Substitutions in a minibinder against the acetyltransferase YjaB

The target, peptidyl-lysine N-acetyltransferase YjaB from Mucispirillum: MNISVNMQTGNYINYMIQRYIQSDYSPLIEIWKQSVIHTHDFLSKEDYELILSKLPEYFSSVDMYVYRKESRIAAFMGVSGNKMEMLFCHPDYIRQGIGSSMVKYAVQFLNIKYIDVNEQNNKAVEFYKSQGFIVIGRQAHDAFGYNMLHLMYSE

The starting design, a 66-residue minibinder: MDYTDEEILEIVAKQRKRNIVDGELILFMPLPDGDSPSVLVLQVDEDISDEEIVRIVREAYREAQQ

The site combined a target strand, running from Tyr15 to Arg19, with a helix face bearing Ser101, Lys104, Tyr105, Gln108 and Phe109. The binder's second strand paired with the target strand through backbone hydrogen bonds from Val39 and Val41. Its first strand lay against the target helix, and its second helix reached the target's Ile3, Tyr12 and Ile13.

All structures and binding changes here came from a prediction model's assessment of each variant, not from measurement.

Round 1. Ser38Tyr replaced a binder loop serine that only grazed the target's Met16, Ile17 and Gln18. The calculation disfavored it. The tyrosine rested against Met16 and Gln18, and binder Arg18 gained a backbone hydrogen bond to target Lys104. However, binder Leu31 and Pro37 lost their target contacts, suggesting that the ring displaced its neighbors.

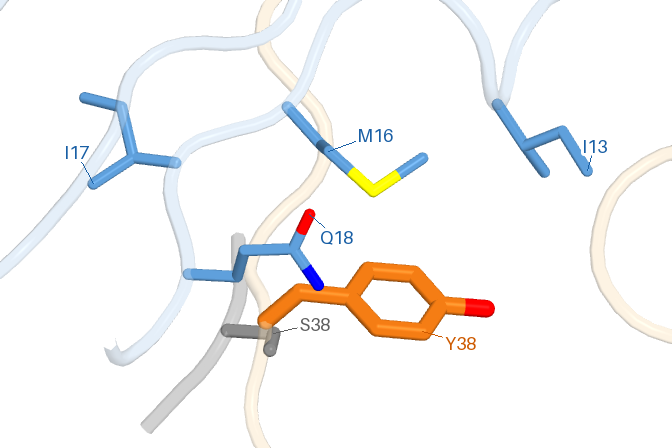
Ser38Tyr near target Met16, Ile17 and Gln18, with the old side chain gray, the new one orange and target residues blue. Each close-up shows one of several predicted models, with close polar atoms joined by dashes; a bond that most other predictions lack is treated as absent in the text.

Round 2. Val44Leu lengthened a residue in the binder's second strand that had no lasting contact with the target. The calculation was indifferent. Leucine found no partner either, which probably explained the result. The backbone bond from binder Arg18 to target Lys104 appeared again, without evident benefit.

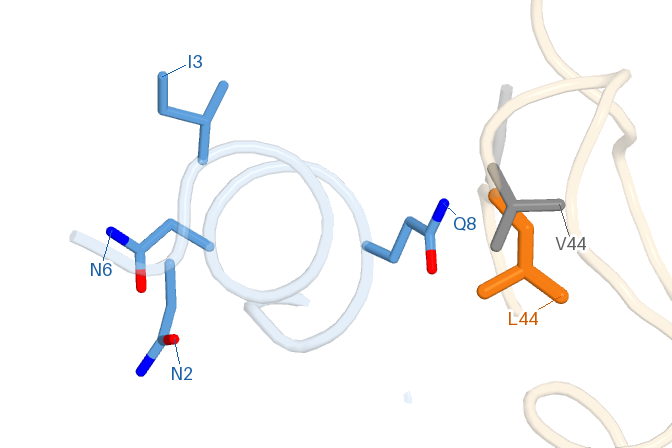
Val44Leu with target Asn2, Ile3, Asn6 and Gln8.

Round 3. Gln43Ile changed a second-strand residue whose backbone hydrogen-bonded to target Asn6 and whose side chain bonded to the backbone of target Gln96. This substitution was favored and entered the running best. Isoleucine gave up both bonds and lay against target Gly97, while binder Val39 added side-chain contact with target Ile17 and the Arg18 bond to Lys104 appeared. Beta-branched residues suit strands, so isoleucine may have steadied the pairing edge.

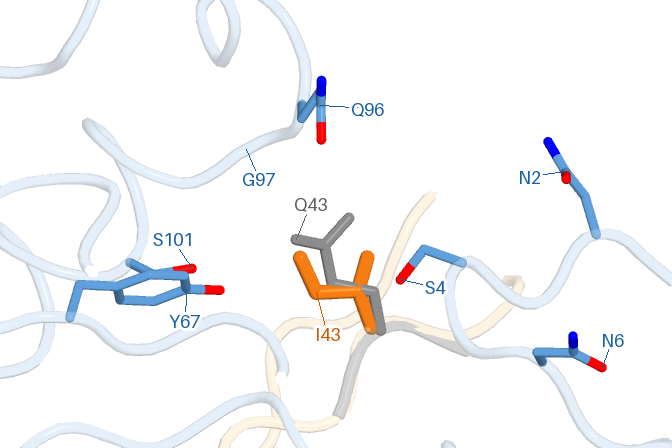
Gln43Ile with target Asn6, Gln96, Gly97 and nearby residues.

Round 4. Asn19His altered a binder loop residue that touched target Lys104 and hydrogen-bonded to target Gln108. It was strongly disfavored relative to the new running best. Histidine kept the Lys104 contact but lost the bond, and the binder moved, giving up contacts with target Gly97, Tyr12 and Ile13 while gaining others with Ile17 and Asn14. The ring probably could not reproduce the geometry of the small amide.

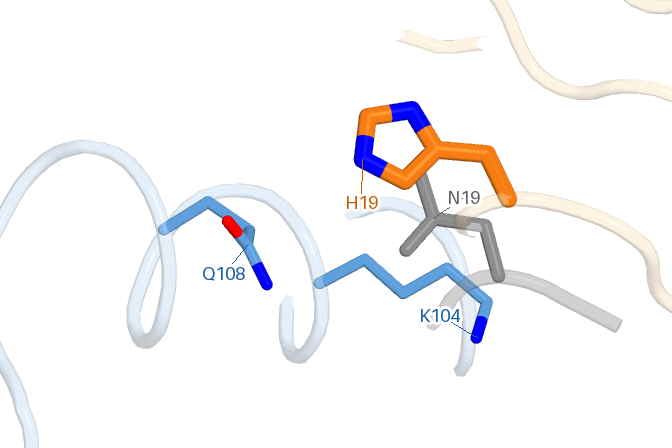
Asn19His with target Lys104 and Gln108.

Round 5. Ser38Asn returned to the binder's loop serine, then in faint contact with target Ile17 and Gln18. The calculation disfavored the change. Asparagine met target Met16 and Gln18 and hydrogen-bonded to the backbone of Arg19, but the binder shifted and its Val41 lost target Met16. Both larger residues tried here added local contacts at a cost elsewhere, suggesting that space was limited.

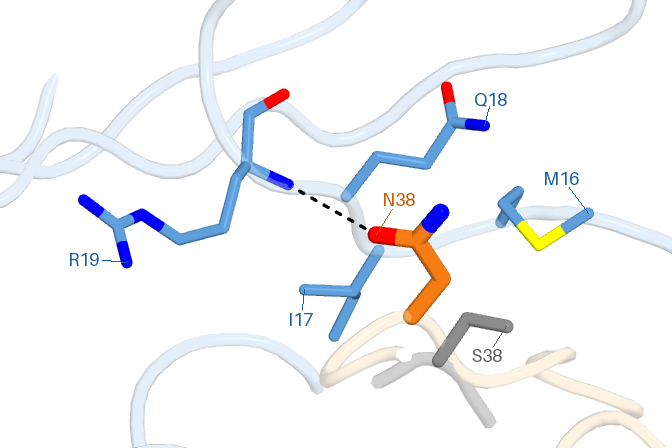
Ser38Asn with target Met16, Ile17, Gln18 and Arg19.

Round 6. Ile56Val shortened a residue on the binder's second helix that leaned on target Tyr12. The variant came out level with the running best. Valine still reached the ring, so the extra carbon seemed dispensable.

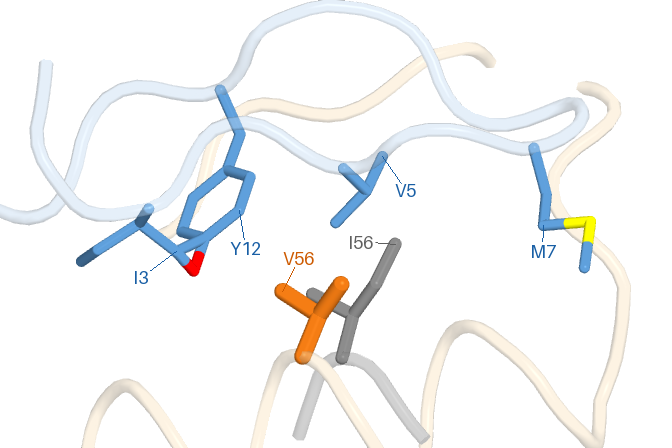
Ile56Val with target Ile3, Val5, Met7 and Tyr12.

Round 7. Glu24Arg reversed the charge of a residue in the binder's first strand that had no persistent target partner. The substitution was disfavored. Arginine had no partner either, yet the binder settled differently: its Ile43 left target Gly97 and paired with the backbone of Ile13, and its second helix lost contacts with target Tyr12 and Ile13. No direct contact explained the movement.

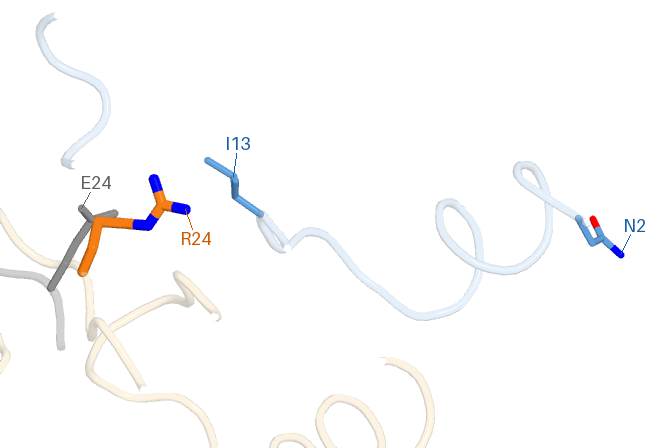
Glu24Arg with target Asn2 and Ile13.

Round 8. Phe28Leu replaced a first-strand aromatic residue that lay against Ser101, Lys104, Tyr105 and Phe109 of the target helix. The calculation favored leucine, which joined Ile43 in the running best. It kept all of those contacts except Ser101. A smaller, more flexible hydrophobic side chain may have fitted more easily between the target's two rings and the aliphatic stem of Lys104.

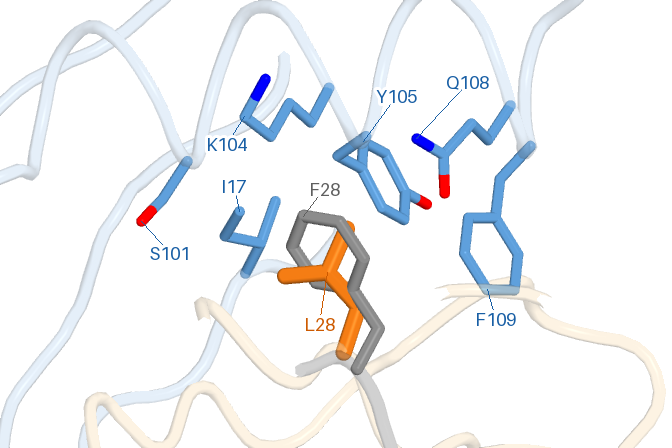
Phe28Leu with target Ser101, Lys104, Tyr105, Phe109 and nearby residues.

Round 9. Pro37Ser changed a binder loop proline whose backbone hydrogen-bonded to target Tyr105. Against the updated running best, the calculation showed no clear preference. Serine preserved the bond, although binder Val41 lost side-chain contact with target Tyr15. The backbone interaction apparently did not need proline's rigidity.

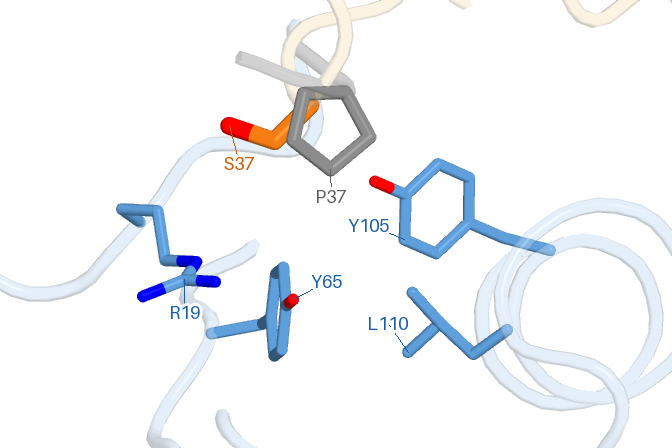
Pro37Ser with target Arg19, Tyr65, Tyr105 and Leu110.

Round 10. Met29Phe enlarged a first-strand residue that did not engage the target. It was disfavored. Phenylalanine also stayed clear of the target, so the contacts offered no explanation. The rigid ring may have disturbed the binder's own packing beside Leu28.

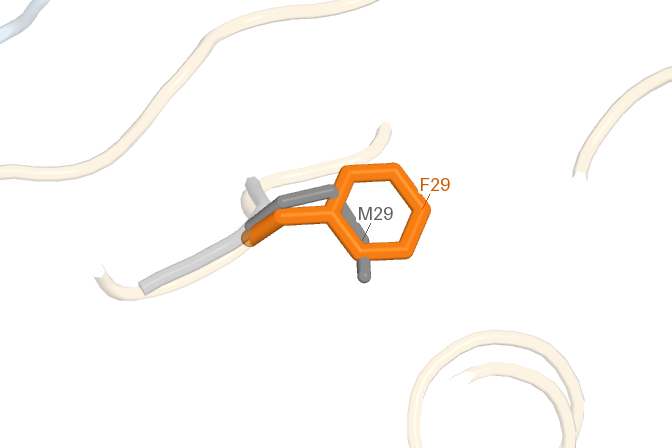
Met29Phe, with no target residue close enough to be drawn.

Round 11. Arg18Asp altered a residue on the binder's first helix that touched target Gln108, hydrogen-bonded to Tyr153 and made a backbone bond to Lys104. Predicted binding was essentially unchanged. Aspartate retained only the backbone bond, suggesting that arginine's side-chain contacts contributed little.

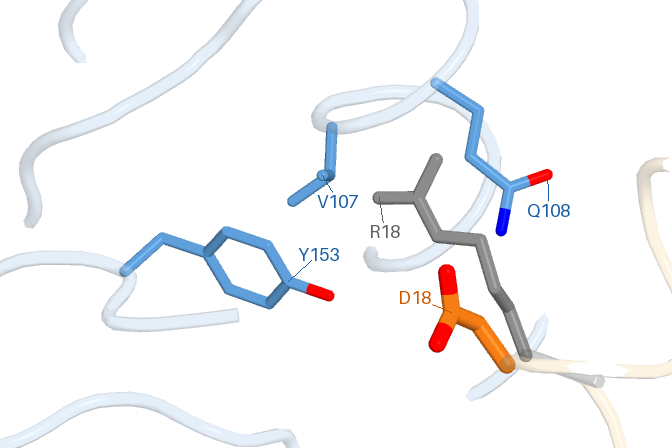
Arg18Asp with target Val107, Gln108 and Tyr153.

Round 12. Glu59Asn shortened and neutralized a residue on the binder's second helix that rested against target Tyr12. The calculation neither favored nor disfavored it. Asparagine no longer held the contact, which therefore seemed peripheral.

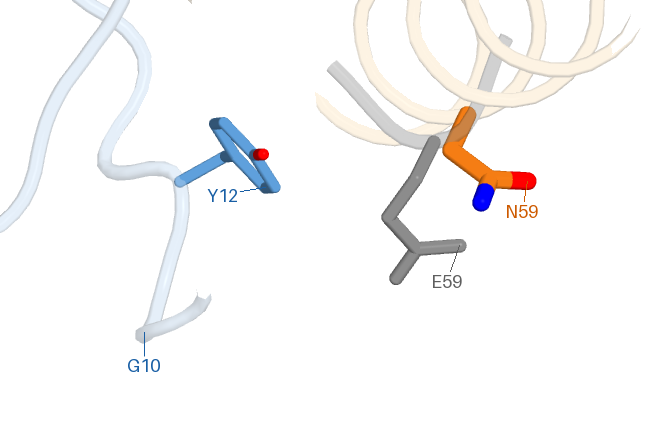
Glu59Asn with target Gly10 and Tyr12.

Round 13. Arg55Gln removed a positive charge from the same binder helix, at a position without a regular target contact. The outcome was about equal to the running best. Glutamine likewise made no lasting contact, consistent with a position outside the working interface.

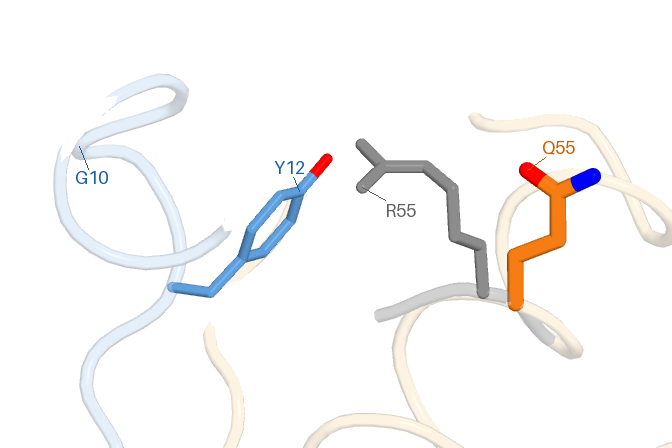
Arg55Gln with target Gly10 and Tyr12.

Round 14. Leu28Val trimmed the binder leucine that contacted target Lys104, Tyr105 and Phe109. The calculation strongly disfavored it. Valine still touched both rings but lost Lys104, and binder Arg18 lost its backbone bond to that lysine. Taken with round 8, this suggested a preferred size: leucine spanned the patch, valine fell short, and phenylalanine was bulkier than needed.

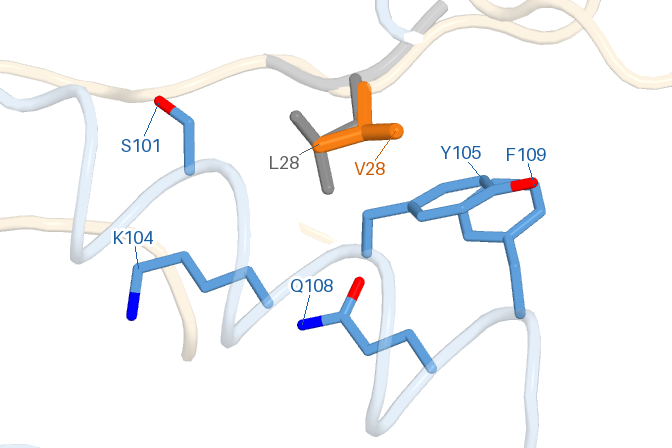
Leu28Val with target Lys104, Tyr105, Phe109 and nearby residues.

Round 15. Val39Leu changed a second-strand residue that paired with the backbone of target Ile17 and nestled against the side chains of Ile17, Tyr105 and Phe109. Leucine was disfavored. It kept the pairing and both aromatic contacts but lost side-chain contact with Ile17, and binder Pro37 lost its bond to Tyr105. New contacts with target Ile13, Asn14 and Arg19 did not compensate. Valine's compact, beta-branched shape probably fitted better where the target strand met the helix.

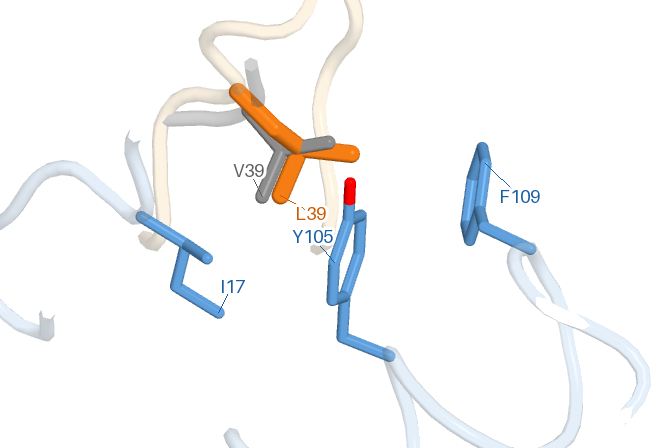
Val39Leu with target Ile17, Tyr105 and Phe109.

Round 16. Leu42Trp put a large ring into the binder's second strand, where leucine by then had no consistent target contact. It was heavily disfavored by the calculation. The model could not place the variant on the target with confidence, so no new contacts could be assigned. Tryptophan may have crowded the paired strands or disrupted the binder's core.

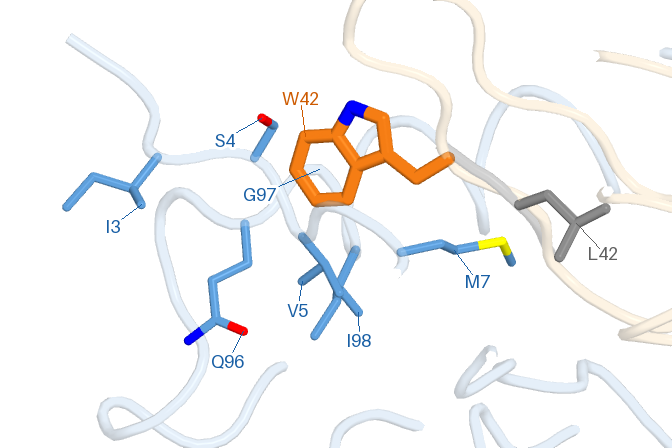
Leu42Trp laid onto the earlier design's pose, with target Ile3, Ser4, Val5, Met7, Gln96, Gly97 and Ile98.

The best design overall was that of round 8, carrying Gln43Ile and Phe28Leu: MDYTDEEILEIVAKQRKRNIVDGELILLMPLPDGDSPSVLVLIVDEDISDEEIVRIVREAYREAQQ

The calculation strongly favored it over the starting design and predicted its interface with confidence.

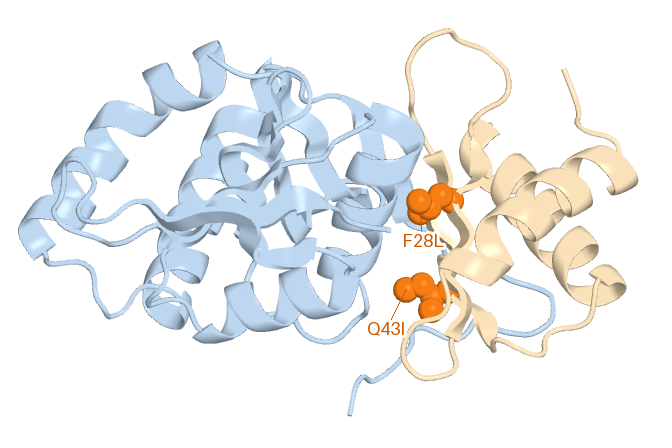
The final complex, with the target pale blue, the binder pale orange and the side chains that differ from the start as orange spheres.

The predictions favored a binder that paired with the target strand and covered the neighboring helix with hydrophobic side chains of moderate size. Binder Val39 and Val41 supplied the backbone bonds to target Ile17 and Tyr15, with valine preferred to leucine at 39. At binder position 28, leucine suited the target's Lys104, Tyr105 and Phe109 better than phenylalanine and far better than valine. Binder Ile26 and Pro30 extended that coverage, though neither was varied. Asn19, with its amide bonded to target Gln108, was much preferred to histidine. Isoleucine was preferred at 43, perhaps indirectly, since its Gly97 contact did not persist in the final model.

The predictions argued against enlarging binder Ser38, placing large aromatic rings at 29 or 42, and putting arginine at 24. Binder positions 18, 37, 44, 55, 56 and 59 each tolerated the one substitution tried. Added contacts alone were a poor guide, and the calculation tended to favor side chains that fitted without unsettling their neighbors.